Designing a minibinder for General odorant-binding protein 56a-like

A lone phenylalanine stands out from the greasy N-terminal helix of our target, General odorant-binding protein 56a-like. We began with an 87-residue helical minibinder that lay along that helix and reached its tail toward the body of the protein.

Target sequence: MKTLLVLAVCFIAAQALTDEQKDKLKKHRSECLVETKADEQLVNKLKTGDFKTENEPLKKYALCMLIKSELMTKDGKFKKDIALAKVPNAAEKPAVEKLIDTCLANKGNTPHQTAWNYSKCYHEKDPKHSIFQ

Starting binder: SLEELLEALDVDEEDREFIRELYKIMKKLFKKNSEKAIKIIKIFFKEQKEFLKEEGVPEEELKELEKEHEYIIKILRKILEDFYYIN

Predicted starting complex, target first:
């Protein structure tokens, strides 16, 4: 009896955490749409991998999302330690770090250009775990 | 939800307070360090198995319990890995 209850509590806790992270991402998207005045339909296209339109509001949207997720500073510096801490499976961290390094290689002239270059690269290679997901 | 589970199983009031604290602790631990959270669950599984062995449970049943524990860990990892974003 008590063993099953403890296990059920652990599953409920894990699912609640996942649901909280989904809600937090949705909140950041809403906030960043307001702050950057990015076109919501263009942002929805990023989710499906359509990066054909590239404009300043979308680049600022990418930076806004990374800042709110504590992954990048306002001046475009990526916080790799924080990113790797979010990866639940330690065995996958080396592959994720390599992907991060690959996508950081093409820096832009501004923080929001750097954020755009990075986020586009990451989404193209691992869309499931991108901020555009 | 946790409260719905507690009501459905008619959990004693003393046990409810313990379960609520366990939920808070486990949720924080999953968020902070999921590897450590899983290690703690594995320790709980080991202690459960040792207890059952002392109670005379046959080794064959203990091996089946180990398979169930491995499956539970696999599901927990999948729940945590199904959603995270790193940019």
């Amino acid at each position: 009896m008590k063993t099953l209850l403890v296990l059920a509590v652990c599953f409920i806790a894990a699912q609640a955490l996942t649901d909280e992270q989904k809600d937090k991402l949705k909140k950041h998207r809403s906030e960043c749409l307001v702050e950057t005045k990015a076109d919501e339909q263009l942002v929805n296209k990023l989710k499906t991998g359509d990066f054909k339109t590239e404009n300043e509001p979308l680049k600022k949207y990418a930076l806004c999302m990374l800042i709110k997720s504590e992954l990048m500073t306002k001046d475009g510096k990526f916080k790799k330690d924080i990113a790797l801490a979010k990866v639940p499976n330690a065995a996958e961290k080396p592959a994720v770090e390599k992907l991060i390094d690959t996508c950081l290689a093409n820096k832009g002239n501004t923080p929001h250009q750097t954020a755009w270059n990075y986020s586009k690269c990451y989404h193209e290679k691992d869309p499931k775990h991108s901020i555009f997901q | 939800s946790l409260e719905e589970l507690l009501e459905a199983l008619d959990v004693d009031e003393e046990d409810r307070e313990f379960i609520r604290e366990l939920y808070k602790i486990m949720k924080k631990l999953f968020k902070k360090n999921s590897e450590k959270a899983i290690k703690i669950i594995k320790i709980f599984f080991k202690e459960q198995k040792e207890f059952l062995k002392e109670e005379g449970v046959p080794e064959e049943e203990l091996k089946e319990l180990e398979k169930e524990h491995e499956y539970i860990i696999k599901i927990l990892r999948k729940i945590l890995e199904d959603f995270y974003y790193i940019n």

No experiment stands behind what follows; every structure and outcome was computed. Each design was made from the current lead, the best so far, and compared with it.

Design 1. With F83Y, predicted binding persisted essentially unchanged. At the end of the binder's fourth helix, Phe83 had rested on target Thr18, Gln21, Lys22, Leu25 and Gln133. Tyrosine kept only Thr18 and Lys22, while new contacts elsewhere may have compensated. We stayed with the starting binder.

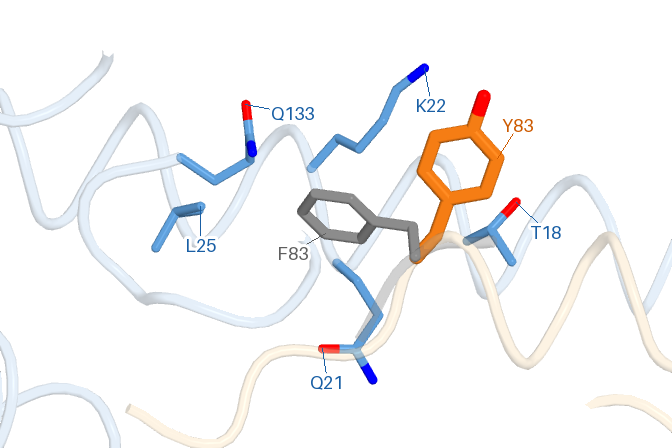
F83Y beside target Thr18, Gln21, Lys22, Leu25 and Gln133, with the old side chain gray, the new one orange and target residues blue. In every panel, a dashed line is a polar contact in that particular model; the discussion ignores those that don't recur across predictions.

Design 2. For L5E + I19M + L76M, we computed much weaker binding, with no reliable pose. Binder Leu5 had covered target Leu5 and Ile12, binder Ile19 had met target Leu5 and Val9, and binder Leu76 had touched that lone phenylalanine, Phe11. A charge on this oily surface is a plausible culprit, but the swaps were not separated.

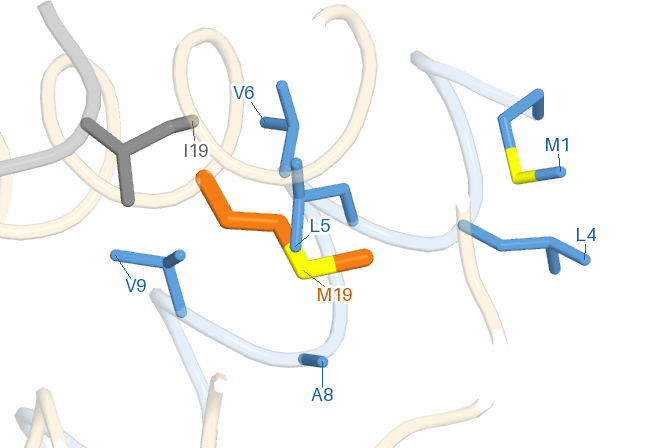
I19M, laid onto the earlier pose, near target Leu5, Val6 and Val9.

Design 3. The E35M + L76E variant's modelled hold was looser, and its placement uncertain. Binder Glu35 had only grazed the target's Pro88 loop, whereas Leu76 lay against target Phe11. Trading that leucine for a carboxylate may have cost nonpolar contact, though the methionine could share the blame.

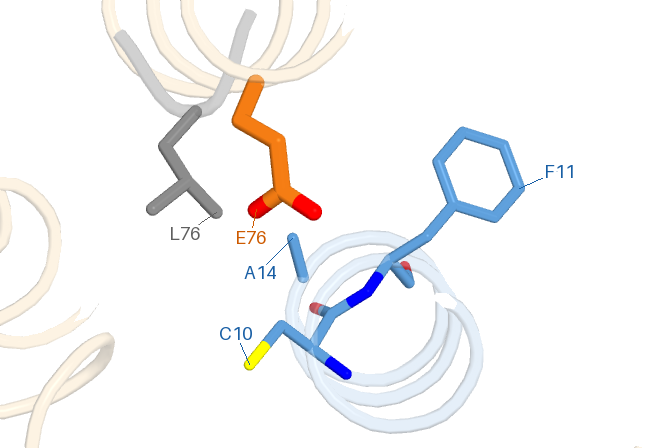
L76E near target Cys10, Phe11 and Ala14.

Design 4. Predicted affinity after L9M + Q48E + N87R stood level with the current lead's. Binder Met9 reached target Leu5, and Glu48 added a hydrogen bond to target Thr3. At the binder's tip, Arg87 gave up asparagine's contacts with target Leu66 and Ile131, meeting Tyr122 and His129 and forming a salt bridge with Asp126. These new polar links brought no net gain, and we kept none of the swaps.

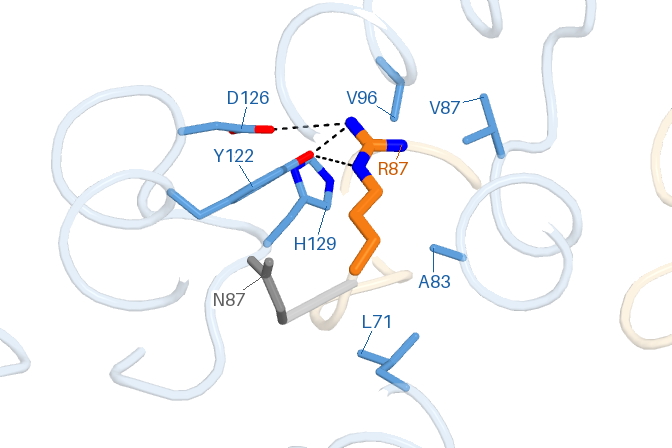
N87R among target Val96, Tyr122, Asp126 and His129.

Design 5. With F44L + L80V, predicted binding improved. In the binder's third helix, Leu44 kept phenylalanine's contact with target Val6 but left Thr3; in the fourth, Val80 still touched target Pro88. Binder Ser34 gained a backbone hydrogen bond to that proline. Perhaps the smaller side chains let the helices settle better. Both swaps entered the current lead.

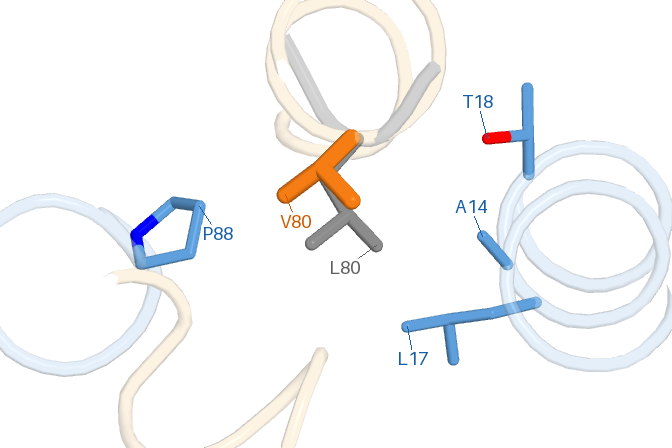
L80V near target Ala14, Leu17, Thr18 and Pro88.

Design 6. Y23F + V80L gave weaker computed binding. Binder Phe23 covered target Ile12, Ala13 and Ala16 just as tyrosine had, and the restored Leu80 still met target Pro88. However, Ser34's new backbone bond disappeared, as did binder Glu35's bond to target Asn89. That fits a preference for valine at 80, although the lost hydroxyl at 23 might also matter.

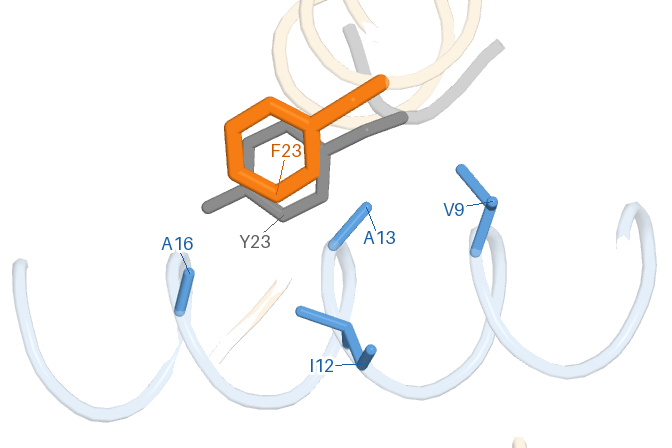
Y23F against target Ile12, Ala13 and Ala16.

Design 7. The Q48P variant's predicted hold was far looser, and no dependable pose emerged. Binder Gln48 had rested on target Thr3 from within the third helix. Proline cannot donate a helical backbone hydrogen bond, so it probably disturbed the helix itself.

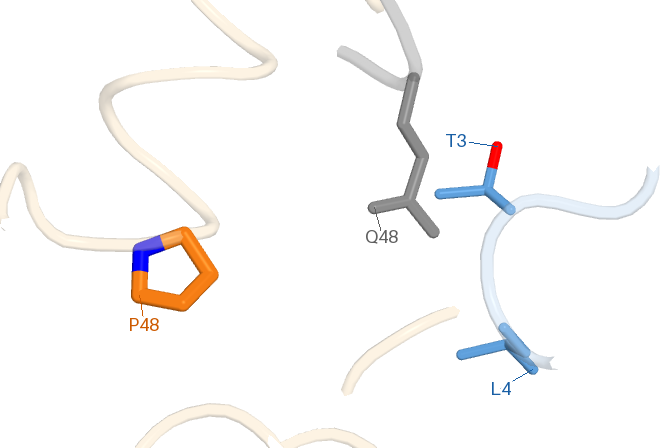
Q48P, laid onto the earlier pose, beside target Thr3 and Leu4.

Design 8. Modelled affinity after K27R fell below the current lead's. In the binder's second helix, Lys27 had paired with target Glu20 while lying across Ala13 and Leu17. Arginine kept the salt bridge but lost the packing, suggesting that lysine's hydrocarbon stem mattered as well as its charge.

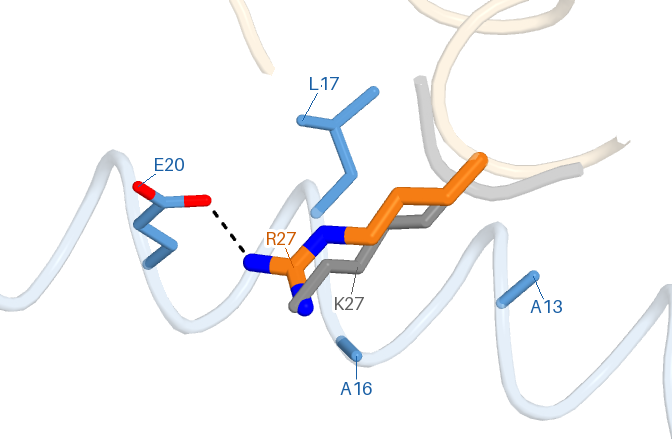
K27R near target Ala13, Leu17 and Glu20.

Design 9. With Y85F, predicted binding improved. In the binder's tail, Tyr85 had lain by target Gln21, Leu25 and the C-terminal stretch around Ile131. Phenylalanine kept target His129 but moved in among Leu71, Ala83, Lys86 and Tyr122. Shedding the hydroxyl probably made this largely nonpolar pocket easier to occupy. We carried the swap forward.

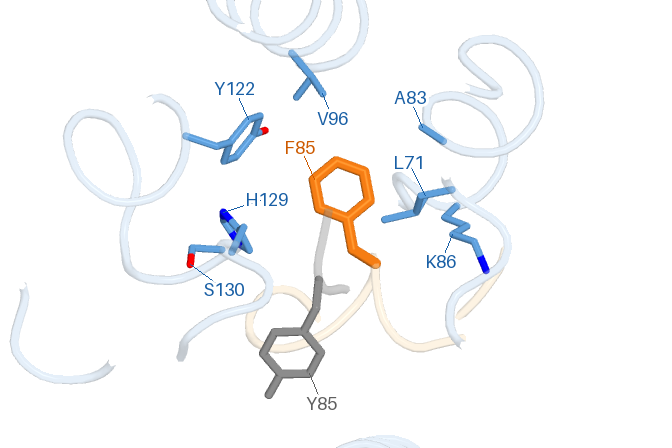
Y85F among target Leu71, Ala83, Lys86, Tyr122 and His129.

Design 10. For I72E, we computed tighter binding. Binder Ile72, in the fourth helix, no longer had a steady partner in the current lead. Glutamate reached target Phe11, presumably with its carbon stem, and binder Phe45 also met that ring. The contacts hardly explain why a charge helped, but this became the current lead.

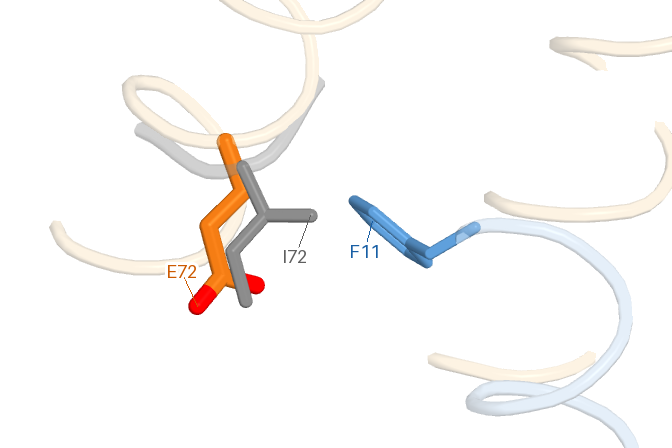
I72E beside target Phe11.

Design 11. The I19Y + Q48W + I86F variant's predicted hold was firmer. Binder Tyr19 retained target Leu5 and Val9, and Trp48 lay on target Thr3 and Leu4, which glutamine had only brushed. Binder Ile86 had by then been touching target Lys24 and Leu25; phenylalanine spread across Gln21, Leu25, Met65, Ile131 and Gln133. Larger rings plausibly buried more surface, though no single swap can take the credit. All three were kept.

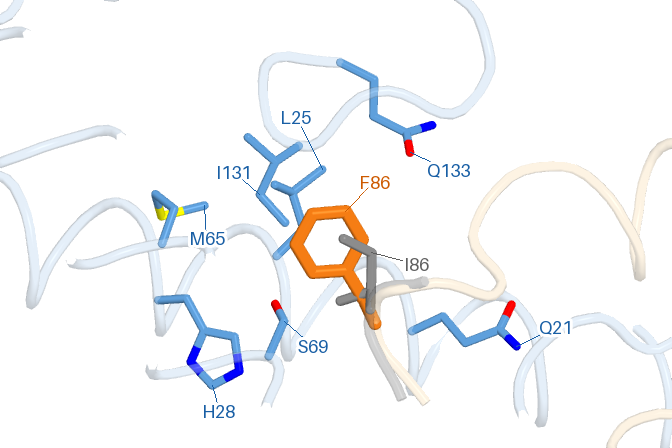
I86F among target Gln21, Leu25, Met65, Ile131 and Gln133.

Design 12. Predicted affinity after F83V stood far below the current lead's. Binder Phe83 had spanned target Gln21, Lys22, Leu25 and Gln133, whereas valine touched only Thr18. The short, branched side chain apparently could not fill the ring's place, and neighbouring binder Phe85 picked up different contacts too.

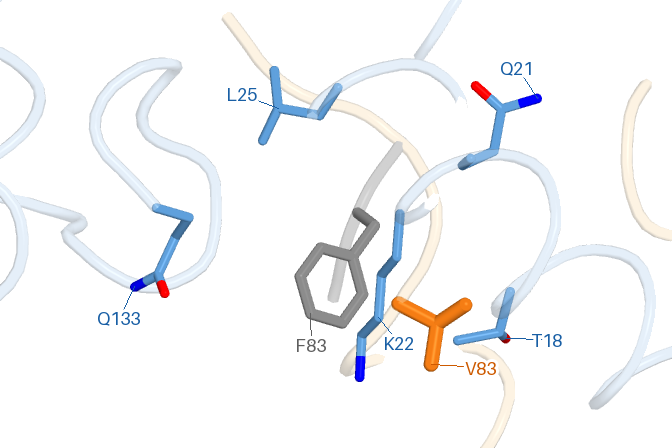
F83V near target Thr18, Gln21, Lys22, Leu25 and Gln133.

Design 13. With N87Q, modelled binding stayed about the same. Like asparagine, the binder's terminal glutamine hydrogen-bonded to target Gln21 and Lys86, though the backbone link to Lys24 went. The longer amide seemed an adequate substitute, and we retained asparagine.

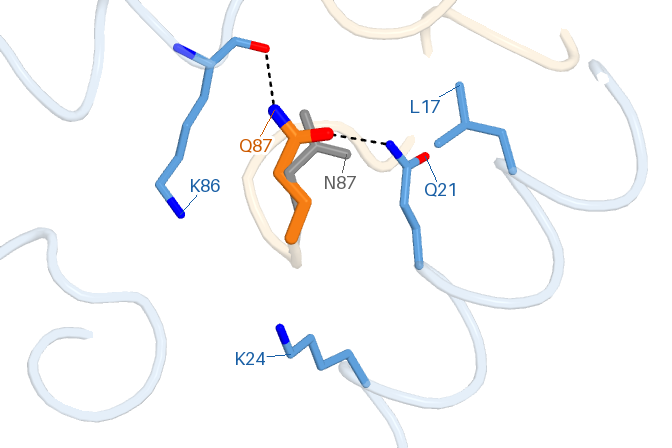
N87Q near target Gln21, Lys24 and Lys86.

Design 14. F83Y, tried on the current lead, gave much weaker computed binding. Of phenylalanine's partners, tyrosine kept only target Lys22. Binder Phe86 also lost target Met65, and binder Asn87 lost its bonds to target Gln21 and Lys24. This swap had been neutral in Design 1, so the rearranged tail apparently left less room for a hydroxyl.

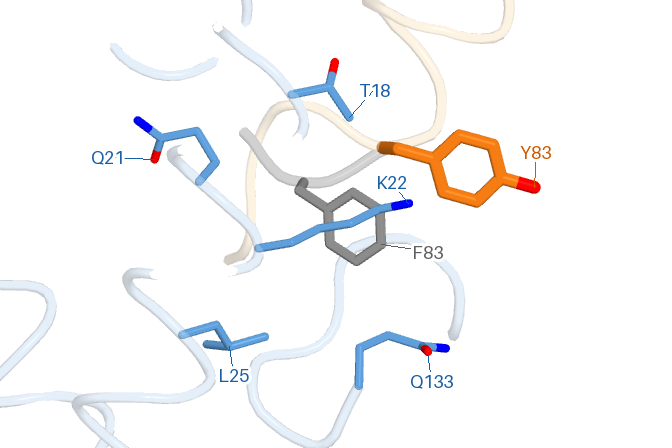
F83Y near target Gln21, Lys22, Leu25 and Gln133.

Design 15. The E81S + Y84A variant's predicted hold was far looser, and the binder shifted. Its Glu81 had made a backbone bond to target His129, while its Tyr84 had lain against target Lys86, Val87, Pro88 and His129. Both replacements scarcely reached the target. Removing the ring seems the likelier cause, but neither swap was tested alone.

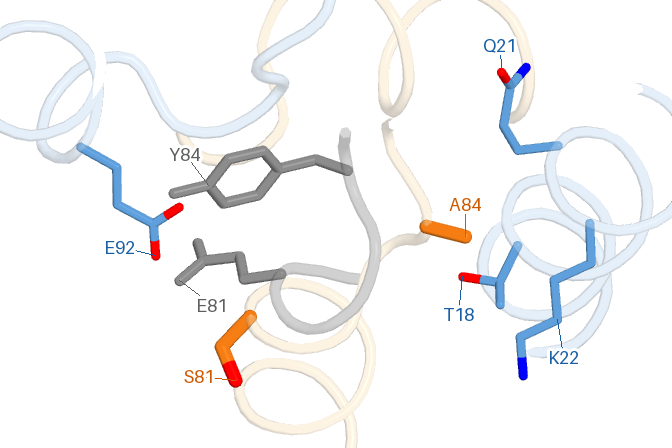
Y84A + E81S, with the old binder laid onto the new pose, near target Thr18, Gln21, Lys22 and Glu92.

Design 16. Computed affinity after L9F + I41M + I79E was level with the current lead's. Binder Phe9 added target Met1 to its contact with Leu5, and Met41 matched isoleucine on target Leu7, Cys10 and Phe11. Binder Glu79 still touched target Thr18 but lost the backbone bond to it and the packing on Ala14. Gains and losses may have cancelled, and the lead stood.

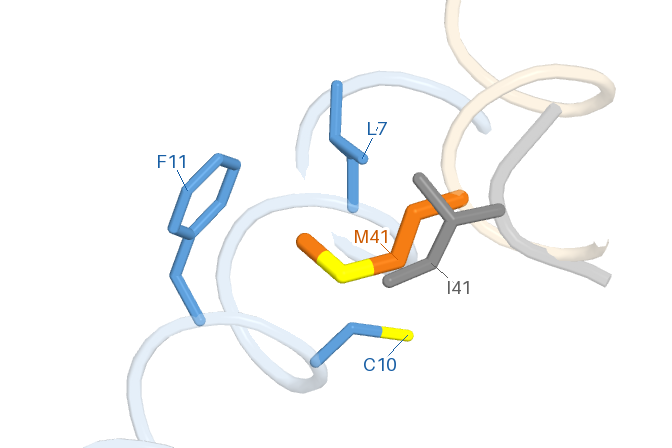
I41M against target Leu7, Cys10 and Phe11.

Design 17. With F18Y, predicted binding was essentially unchanged. Either ring at this position in the binder's second helix only skimmed target Val6, so the hydroxyl probably had little to help or hinder. We kept phenylalanine.

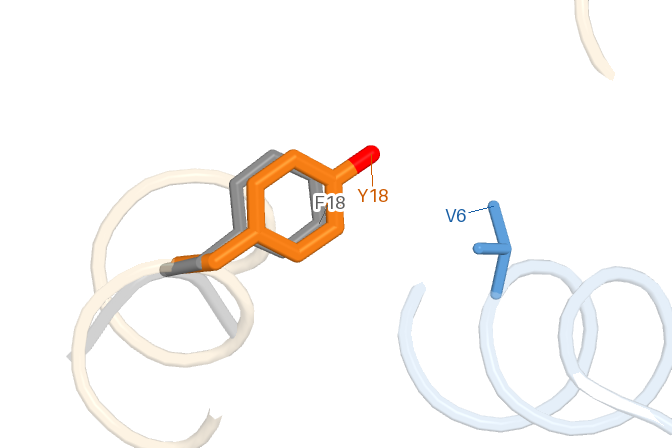
F18Y near target Val6.

Design 18. For F83Y + N87Q, we computed much weaker binding. Binder Tyr83 barely reached the target, while Gln87 abandoned asparagine's partners for target Ala83, Tyr118, Tyr122 and His129. Since N87Q alone had been neutral and F83Y alone very costly on this lead, the tyrosine was probably responsible.

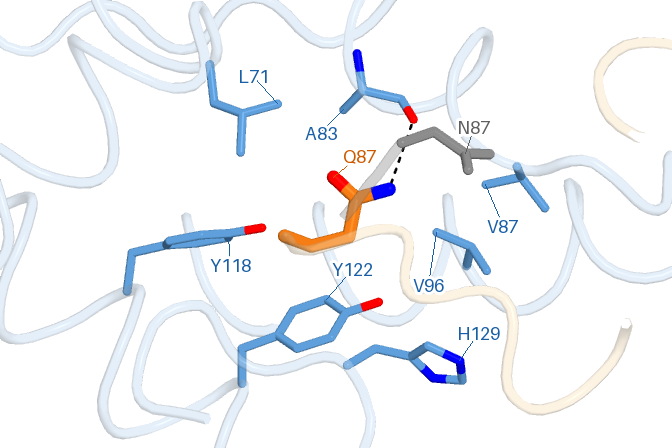
N87Q, with the old binder laid onto the new pose, near target Ala83, Tyr118, Tyr122 and His129.

The best overall was Design 11, carrying I19Y + F44L + Q48W + I72E + L80V + Y85F + I86F. It was predicted to bind far better than the starting binder, with a confidently modelled interface.

Final binder: SLEELLEALDVDEEDREFYRELYKIMKKLFKKNSEKAIKIIKILFKEWKEFLKEEGVPEEELKELEKEHEYEIKILRKIVEDFYFFN

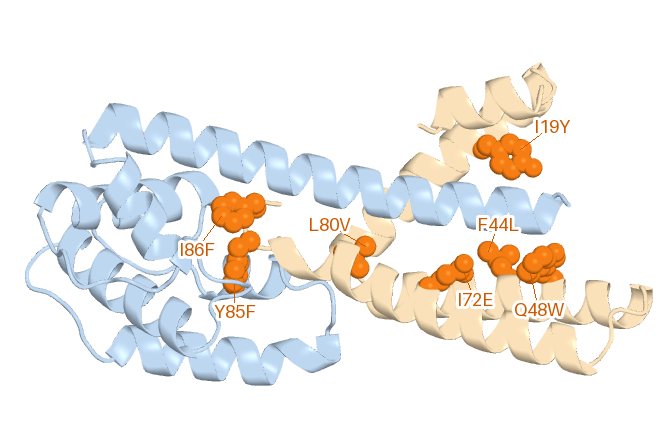
The final complex, with the target pale blue, the binder pale orange and side chains changed from the start as orange spheres.

So what did this target want? Along its N-terminal helix, the predictions favored broad nonpolar cover from binder Leu5, Tyr19, Tyr23, Ile41, Leu44, Trp48 and Leu76, with the compact Val80 beside target Ala14. They favored lysine at binder position 27, where it could both pack and pair with target Glu20, and glutamate at 72, reaching target Phe11. Toward the target's body, they favored a run of binder rings: phenylalanine at 83 against target Lys22 and Leu25, tyrosine at 84 by target Pro88, and phenylalanines at 85 and 86 near target Tyr122 and Met65, respectively. Either amide served at 87.

The predictions argued against proline at binder position 48, arginine at 27, a hydroxyl on ring 85, and valine or, once the tail had rearranged, tyrosine at 83. Less certainly, because those swaps had company, they argued against charges at 5 and 76 and against removing the ring at 84.